# Designing a minibinder against corrinoid adenosyltransferase

Target, corrinoid adenosyltransferase: MRIYTRTGDGGTTGLSGGERIPKSDPLMEAVGTVDELNAAVGVARAHLGQGDLADHLASVQGWLFELGAEVAAPQKKRHFFETLDDSHVQRLEQWIDEMAEGLEELRNFILPGGSKAASHLHLARAVCRRSERSIVELSQIESLRPVVLQFLNRLSDWLFVAAREASRQEGVEDSKWNTLGA

Starting binder: SSDPPVQRLIRNAEELFEEGDDDEETIQALLEAALNKIEMQEGDQEAFEVLRELKSGEISQEEALERLKEIANR

Predicted starting complex, target first:
Amino acid sequence: MRIYTRTGDGGTTGLSGGERIPKSDPLMEAVGTVDELNAAVGVARAHLGQGDLADHLASVQGWLFELGAEVAAPQKKRHFFETLDDSHVQRLEQWIDEMAEGLEELRNFILPGGSKAASHLHLARAVCRRSERSIVELSQIESLRPVVLQFLNRLSDWLFVAAREASRQEGVEDSKWNTLGA
Amino acid sequence: SSDPPVQRLIRNAEELFEEGDDDEETIQALLEAALNKIEMQEGDQEAFEVLRELKSGEISQEEALERLKEIANR
């Protein structure tokens, strides 16, 4: 079996539902950034040992796959792919609250850094915020369920707290912006 | 797999078959989404094989749905 099809060589690509569209349009940017975000989360997960944080990252990857499938579907067919809902947003909020109980209150800006896992989680957060912008742009021309943006917005918050938790678990301090020692 | 999102995708594909609407593109996408999710979550070799066969046309959507249901129920 061949691994390639050459159907994308002309600057177009296939989507769920069989439509072909230009690679640079808002739909393809949104789909691509969700895929990239999932990969970035996967990289961060690869730097973690066994534990709740790794399990939660795996769950997030599954939810991003669901979100991606919904976004990639033609607008009229999206209702068939609506598997993500408010409970997923609530789960992220629960996980944020649980981690926050063990974290110091922030009194400074922090630089993206820390442990290797934390550094990748900060990168994933940057990708997540770009994906949010891509979804906002798409929503200006196609109808999307509000939970799509709500999930990504909450996930950005979760990735920030998860990065702090990853550093805490490894005994590495957050990279703080120290106004006295700058 | 008892994963609720997987089961929902399967039910939606079944409903399209039952309605007699020949929306092959939507059915294809639903089957692929469910199979990809199982393969990703479990590394399931059978889900990978069904997905590959479905995409190549070696099996029908009905055959893929039947095998998908078996995988999801074990």
């Amino acid at each position: 079996m061949r691994i390639y099809t050459r159907t994308g060589d002309g600057g177009t690509t296939g989507l769920s539902g069989g439509e072909r569209i230009p690679k640079s349009d808002p739909l393809m940017e949104a789909v691509g950034t969700v895929d990239e975000l999932n990969a970035a989360v996967g990289v961060a997960r690869a730097h973690l040992g066994q534990g709740d944080l790794a399990d939660h990252l795996a769950s997030v990857q599954g939810w991003l796959f669901e979100l991606g499938a919904e976004v990639a579907a033609p607008q009229k067919k999206r209702h068939f792919f609506e598997t993500l809902d408010d409970s997923h947003v609530q789960r992220l909020e629960q996980w944020i609250d649980e981690m926050a109980e063990g974290l110091e209150e922030l009194r400074n800006f922090i630089l993206p850094g820390g442990s290797k896992a934390a550094s990748h989680l900060h990168l994933a957060r940057a990708v997540c915020r770009r994906s949010e912008r891509s979804i906002v742009e798409l929503s200006q021309i196609e109808s999307l369920r509000p939970v799509v943006l709500q999930f990504l917005n909450r996930l950005s918050d979760w990735l920030f707290v998860a990065a702090r938790e990853a550093s805490r678990q490894e005994g590495v301090e957050d990279s703080k912006w120290n106004t006295l020692g700058a | 797999s008892s994963d609720p999102p997987v089961q929902r995708l399967i039910r939606n594909a079944e409903e399209l078959f039952e309605e007699g609407d020949d929306d092959e593109e939507t059915i294809q996408a639903l089957l692929e989404a469910a199979l990809n999710k199982i393969e990703m979550q479990e590394g399931d070799q059978e889900a990978f094989e069904v997905l590959r066969e479905l995409k190549s046309g070696e099996i029908s959507q009905e055959e893929a749905l039947e095998r998908l249901k078996e995988i999801a129920n074990r």

All structures and outcomes here were computed rather than measured, so real binding may differ.

## Helix 1 and the target's Glu82

Arg8→Lys in the binder: a predicted improvement. Arginine, on helix 1, had hydrogen-bonded to the backbone of target Glu82. Lysine kept that bond and also packed against the residue, so its slimmer end may have fitted this loop more closely. The substitution was carried forward.

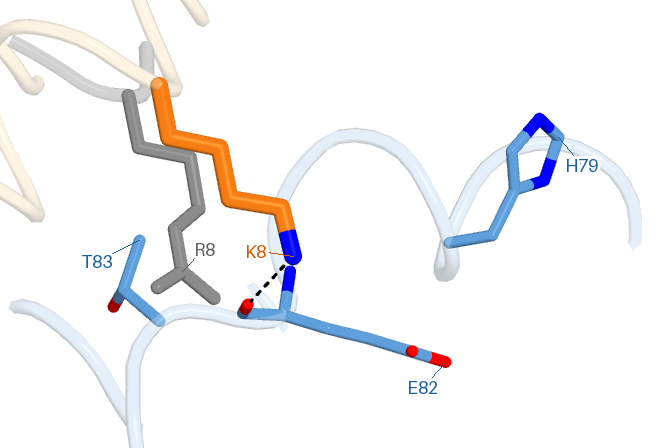
Arg8→Lys near target His79, Glu82 and Thr83, with the old side chain in gray, the new one in orange and target residues in blue. Dashes in these pictures mark polar contacts in a single prediction; the text follows the consensus of the predictions, so the two can differ.

## The target's phenylalanines and Glu66

By the model's reckoning, the Ala33→Val + Glu39→Ala candidate was a stronger binder than the best design so far. On helix 2, Ala33 had only grazed target Phe65 and Ala69, whereas the larger valine rested against Phe65. Position 39 had no lasting contact in either form. Added nonpolar packing was the likelier explanation, although the two substitutions were not separated. Both were kept.

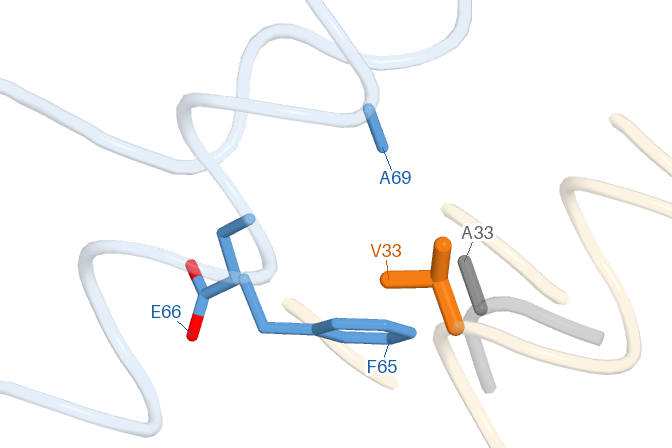
Ala33→Val beside target Phe65, Glu66 and Ala69.

In simulations of the complex, the Leu16→Ile + Thr26→Arg candidate was predicted to bind far less favorably than the best design so far. Binder Leu16 had lain against target Phe80, and binder Thr26 against target Phe81. The candidate could not be placed reliably, so its new contacts were unknown. Altered branching or a long, charged side chain may have disturbed the fit around these rings. Neither substitution was kept.

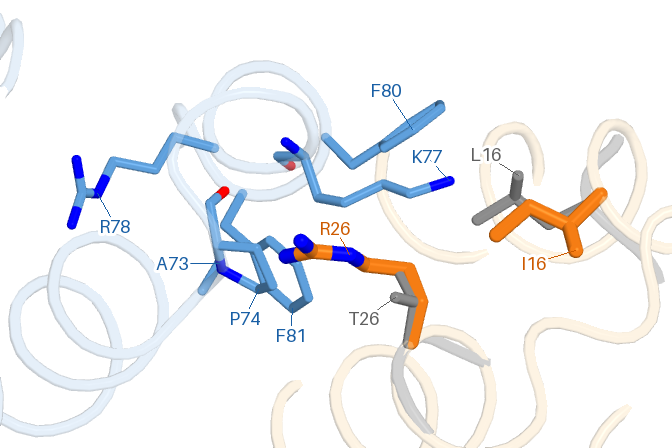
Leu16→Ile + Thr26→Arg laid onto the earlier design's pose, near target Pro74, Lys77, Phe80 and Phe81.

Lys37→Arg + Met40→Arg on helix 2: a probable gain in modelled binding. Arg37 preserved lysine's packing and salt bridge with target Glu66. Arg40 brushed target Gly62, where methionine had made no lasting contact. Extra positive charge near Glu66 may have helped, but these small contact changes did not settle the cause. Both arginines were carried forward.

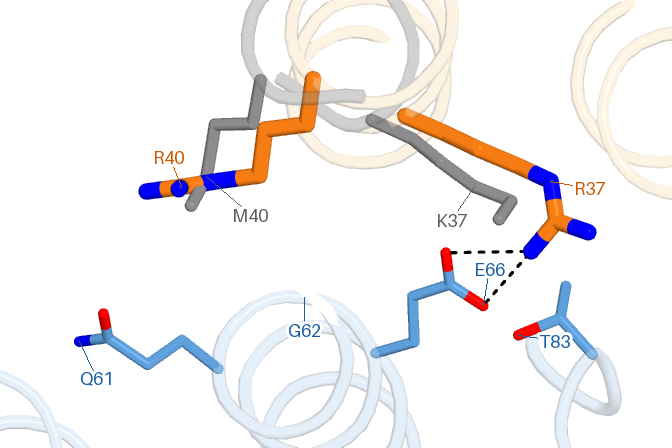
Lys37→Arg + Met40→Arg near target Gly62, Glu66 and Thr83.

The model rated the Asn12→Met + Ala29→Ile candidate a far weaker binder than the best design so far. Binder Asn12 had packed against target Phe80 and hydrogen-bonded to its backbone, while binder Ala29 sat against target Phe81. No trustworthy arrangement emerged for the new complex. Methionine lacks asparagine's hydrogen-bonding amide, and isoleucine may have crowded Phe81, so either could have been responsible. Both were dropped.

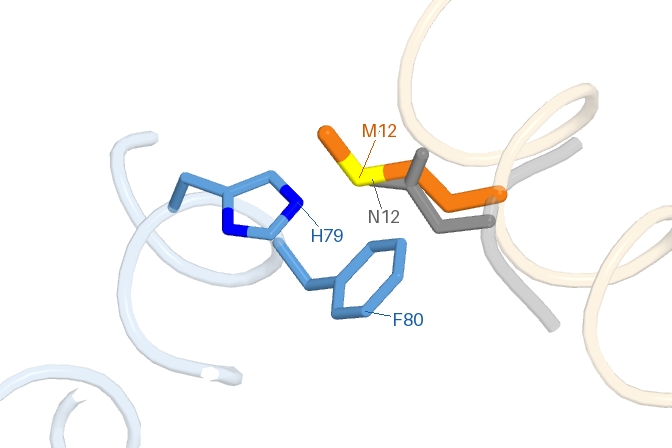
Asn12→Met beside target His79 and Phe80.

## The start of helix 2 and the preceding loop

In simulations, the Thr26→Val candidate was computed to bind more favorably than the best design so far. Threonine had packed against target Phe81, and valine reached target Pro74 and Lys77 as well. The two side chains have nearly the same shape, but valine carries a methyl in place of the hydroxyl. That probably suited a site formed by two nonpolar rings and lysine's hydrocarbon stem. Val26 was kept.

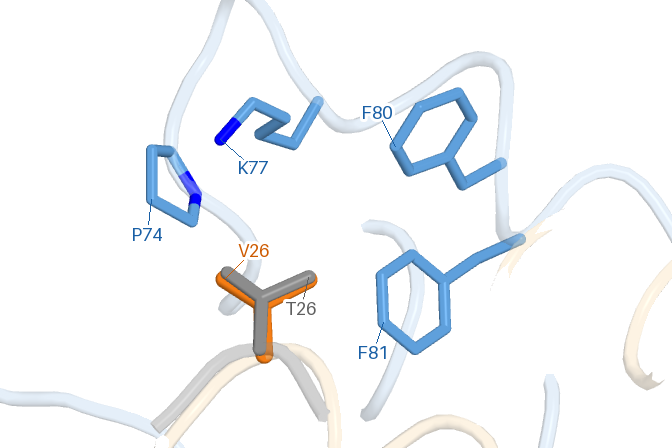
Thr26→Val among target Pro74, Lys77, Phe80 and Phe81.

Glu25→Asp on helix 2: probably a wash, as modelled. Neither side chain made a lasting contact with the target, and shortening it left the charge unchanged. Glu25 stayed.

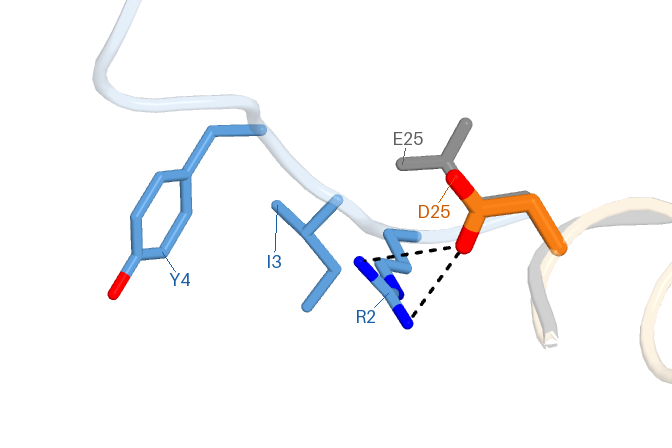
Glu25→Asp with target Arg2, Ile3 and Tyr4.

By the model's estimate, the Gln28→Arg candidate was about as good a binder as the best design so far. This helix 2 position did not engage the target with either residue, so the added charge apparently found no partner. Gln28 was retained.

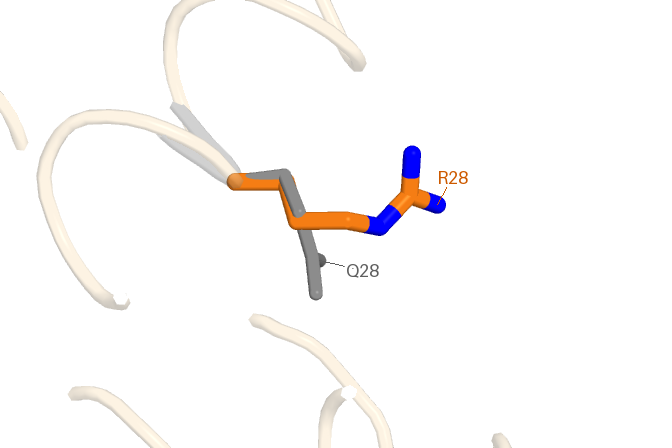
Gln28→Arg, with no target residue close enough to be drawn.

In the simulated complex, the Asp21→Glu candidate was predicted to bind about as favorably as the best design so far. Aspartate, in the binder's loop, had only skimmed target Lys77, and the longer glutamate formed a salt bridge with it. Meanwhile, a salt bridge between binder Lys8 and target Glu82 disappeared, perhaps offsetting the gain. The candidate was set aside.

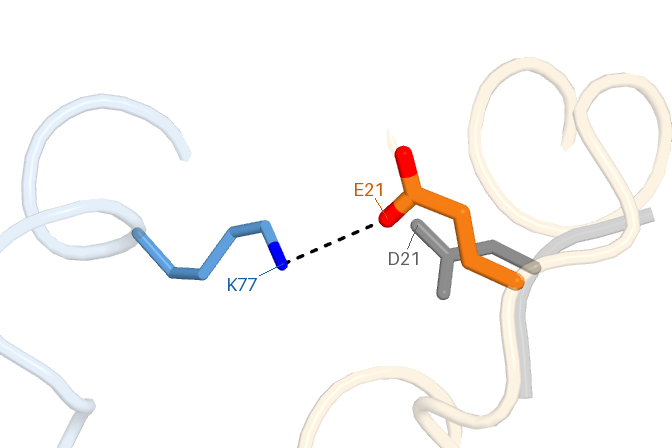
Asp21→Glu beside target Lys77.

Asp23→Lys + Val26→Ile + Glu32→Val + Arg40→His: a large predicted impairment. Binder Asp23 had formed a salt bridge with target Lys77, which the new lysine hardly reached. Ile26 kept contact with target Pro74 and Phe81 but lost Lys77, and His40 gave up arginine's packing against target Gly62. Val32 settled against target Phe65, which glutamate had only grazed. Reversing the charge beside Lys77 was a plausible cause, though it was not tested alone. None of the substitutions was kept.

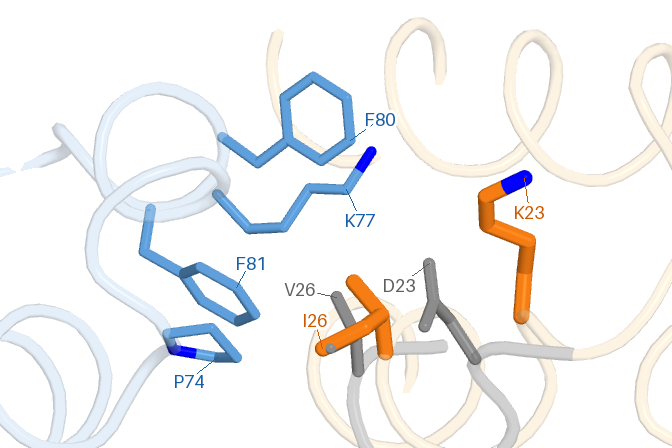
Asp23→Lys + Val26→Ile near target Pro74, Lys77, Phe80 and Phe81.

The model judged the Glu18→Ala + Asp21→Glu candidate roughly equal to the best design so far. Position 18, on helix 1, had no lasting target contact before or after. This time Glu21 formed no bridge to target Lys77, suggesting that the pairing was marginal. The design stayed as it was.

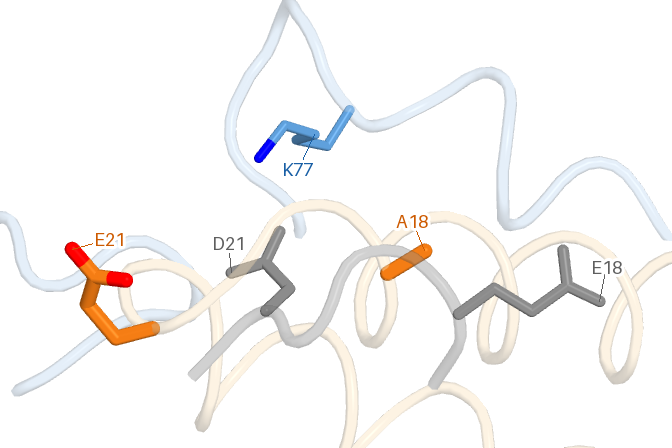
Glu18→Ala + Asp21→Glu with target Lys77.

## Helix 1 and the edges of the interface

From the simulations, the Leu9→Phe + Asp21→Glu + Ala29→Val + Arg40→Phe candidate was expected to bind less favorably than the best design so far. Binder Leu9 had packed against target Thr83, and phenylalanine added target Glu66 and Phe81. Val29 still met target Phe81, Phe40 lay against target Ala58 instead of Gly62, and Glu21 had no lasting contact.

Elsewhere, binder Lys8 gained packing against target Phe80 but lost its bridge to Glu82, and binder Arg37 stopped packing against target Glu66. The larger nonpolar side chains may have displaced useful interactions while making their own. The candidate was discarded.

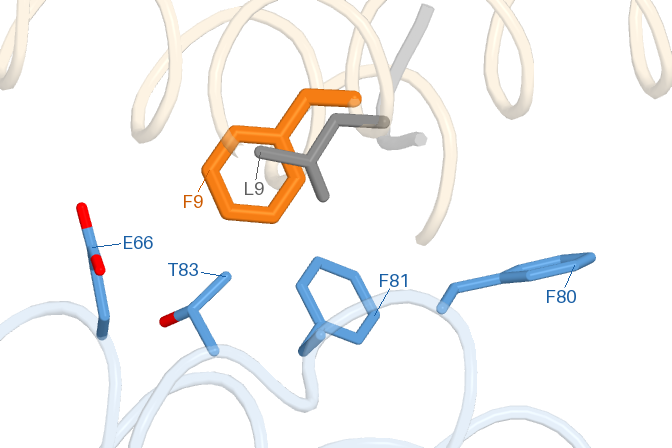
Leu9→Phe among target Glu66, Phe80, Phe81 and Thr83.

Pro5→Val + Asp21→Glu + Glu25→Asp + Gln61→Asn: a probable improvement in computed binding. Val5 packed against target Thr83, as proline had. Binder Glu21, Asp25 and Asn61, the last on helix 4, made no lasting target contacts. Binder Glu15 came to rest against target Phe80, while binder Lys8 lost its bridge to target Glu82 and binder Arg37 its packing against target Glu66.

These contacts did not clearly explain the gain. Asp21→Glu and Glu25→Asp had each been about neutral alone, so replacing proline may have helped by adjusting the start of helix 1, but no candidate isolated that change. All four substitutions were carried forward.

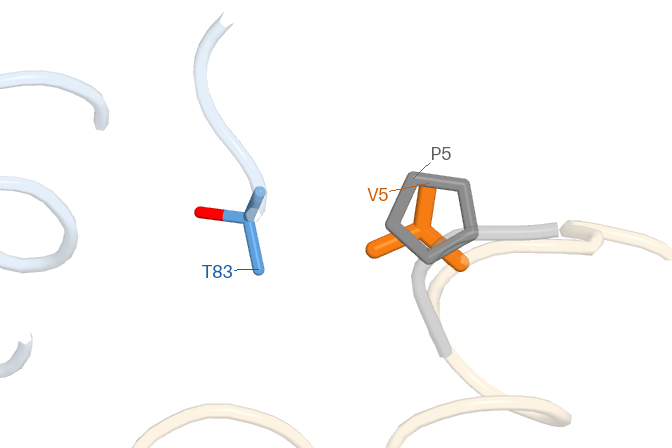
Pro5→Val beside target Thr83.

By the model's reckoning, the Glu21→Asp + Asp44→Ser candidate was about as strong a binder as the best design so far. The restored Asp21 formed a salt bridge with target Lys77 that glutamate had lacked, while binder loop position 44 had no lasting contact either way. Once again, a bridge from position 21 brought no evident benefit. Neither substitution was kept.

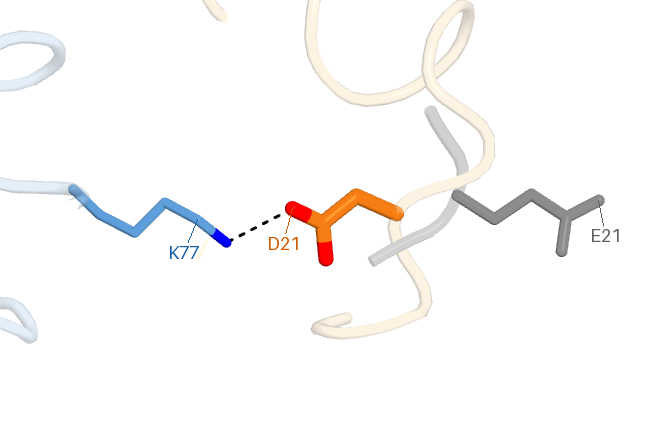
Glu21→Asp beside target Lys77.

In simulations of the complex, the Asn12→Arg candidate was predicted to bind less favorably than the best design so far. Arginine kept both the packing and the backbone hydrogen bond with target Phe80, but the binder shifted. Binder Glu15 left Phe80, and the salt bridges from binder Asp23 to target Lys77 and from binder Arg40 to target Glu66 broke. Binder Glu21 picked up Lys77, while Arg40 moved near the like-charged target Arg45. The longer side chain probably held its local contacts at the expense of the wider fit. Asn12 was retained.

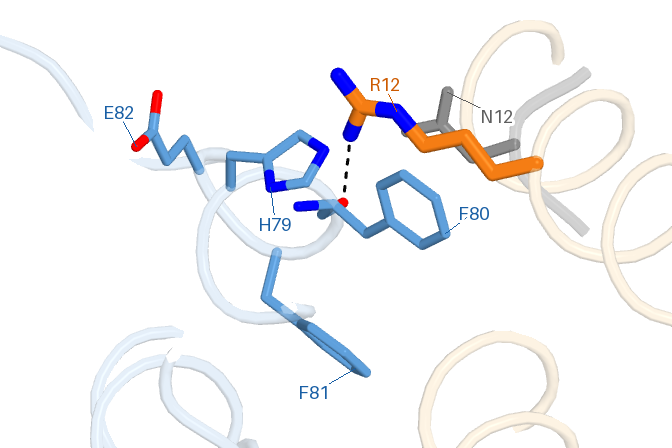
Asn12→Arg near target His79, Phe80, Phe81 and Glu82.

## The whole interface

The best design overall carried Pro5→Val + Arg8→Lys + Asp21→Glu + Glu25→Asp + Thr26→Val + Ala33→Val + Lys37→Arg + Glu39→Ala + Met40→Arg + Gln61→Asn. It was predicted to bind far better than the starting design, and its interface was modelled with confidence.

Final binder: SSDPVVQKLIRNAEELFEEGEDDEDVIQALLEVALNRIARQEGDQEAFEVLRELKSGEISNEEALERLKEIANR

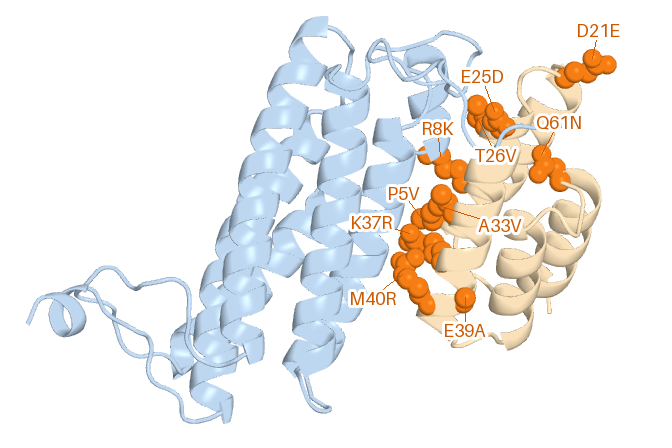
The final complex, with the target in pale blue, the binder in pale orange and side chains that differ from the start as orange spheres.

The predictions favored a close, largely nonpolar fit around target Phe80 and Phe81, supplied by binder Leu16, Val26, Ala29 and Leu30, with Glu15 alongside. Single substitutions gave the clearest guidance here: valine over threonine at position 26, and compact asparagine over arginine for the hydrogen bond from position 12 to the target backbone. Binder Val5 and Leu9 covered target Thr83. Lysine was preferred to arginine at position 8, although it held no lasting contact in the final complex.

The favored design also matched the target's charges, with acidic Asp23 facing target Lys77 and basic Arg37 and Arg40 facing target Glu66. Nearby, the modestly sized binder Val33 and Asn36 packed against target Glu66 and Phe65, respectively.

The predictions argued against a long side chain at binder position 12. Less certainly, because the substitutions came in groups, they discouraged positive charge at 23 or 26, extra bulk at 9, 26 or 29, isoleucine at 16 and a ring in place of Arg40. Changes confined to the peripheral positions 18, 21, 25, 28 and 44 made little predicted difference.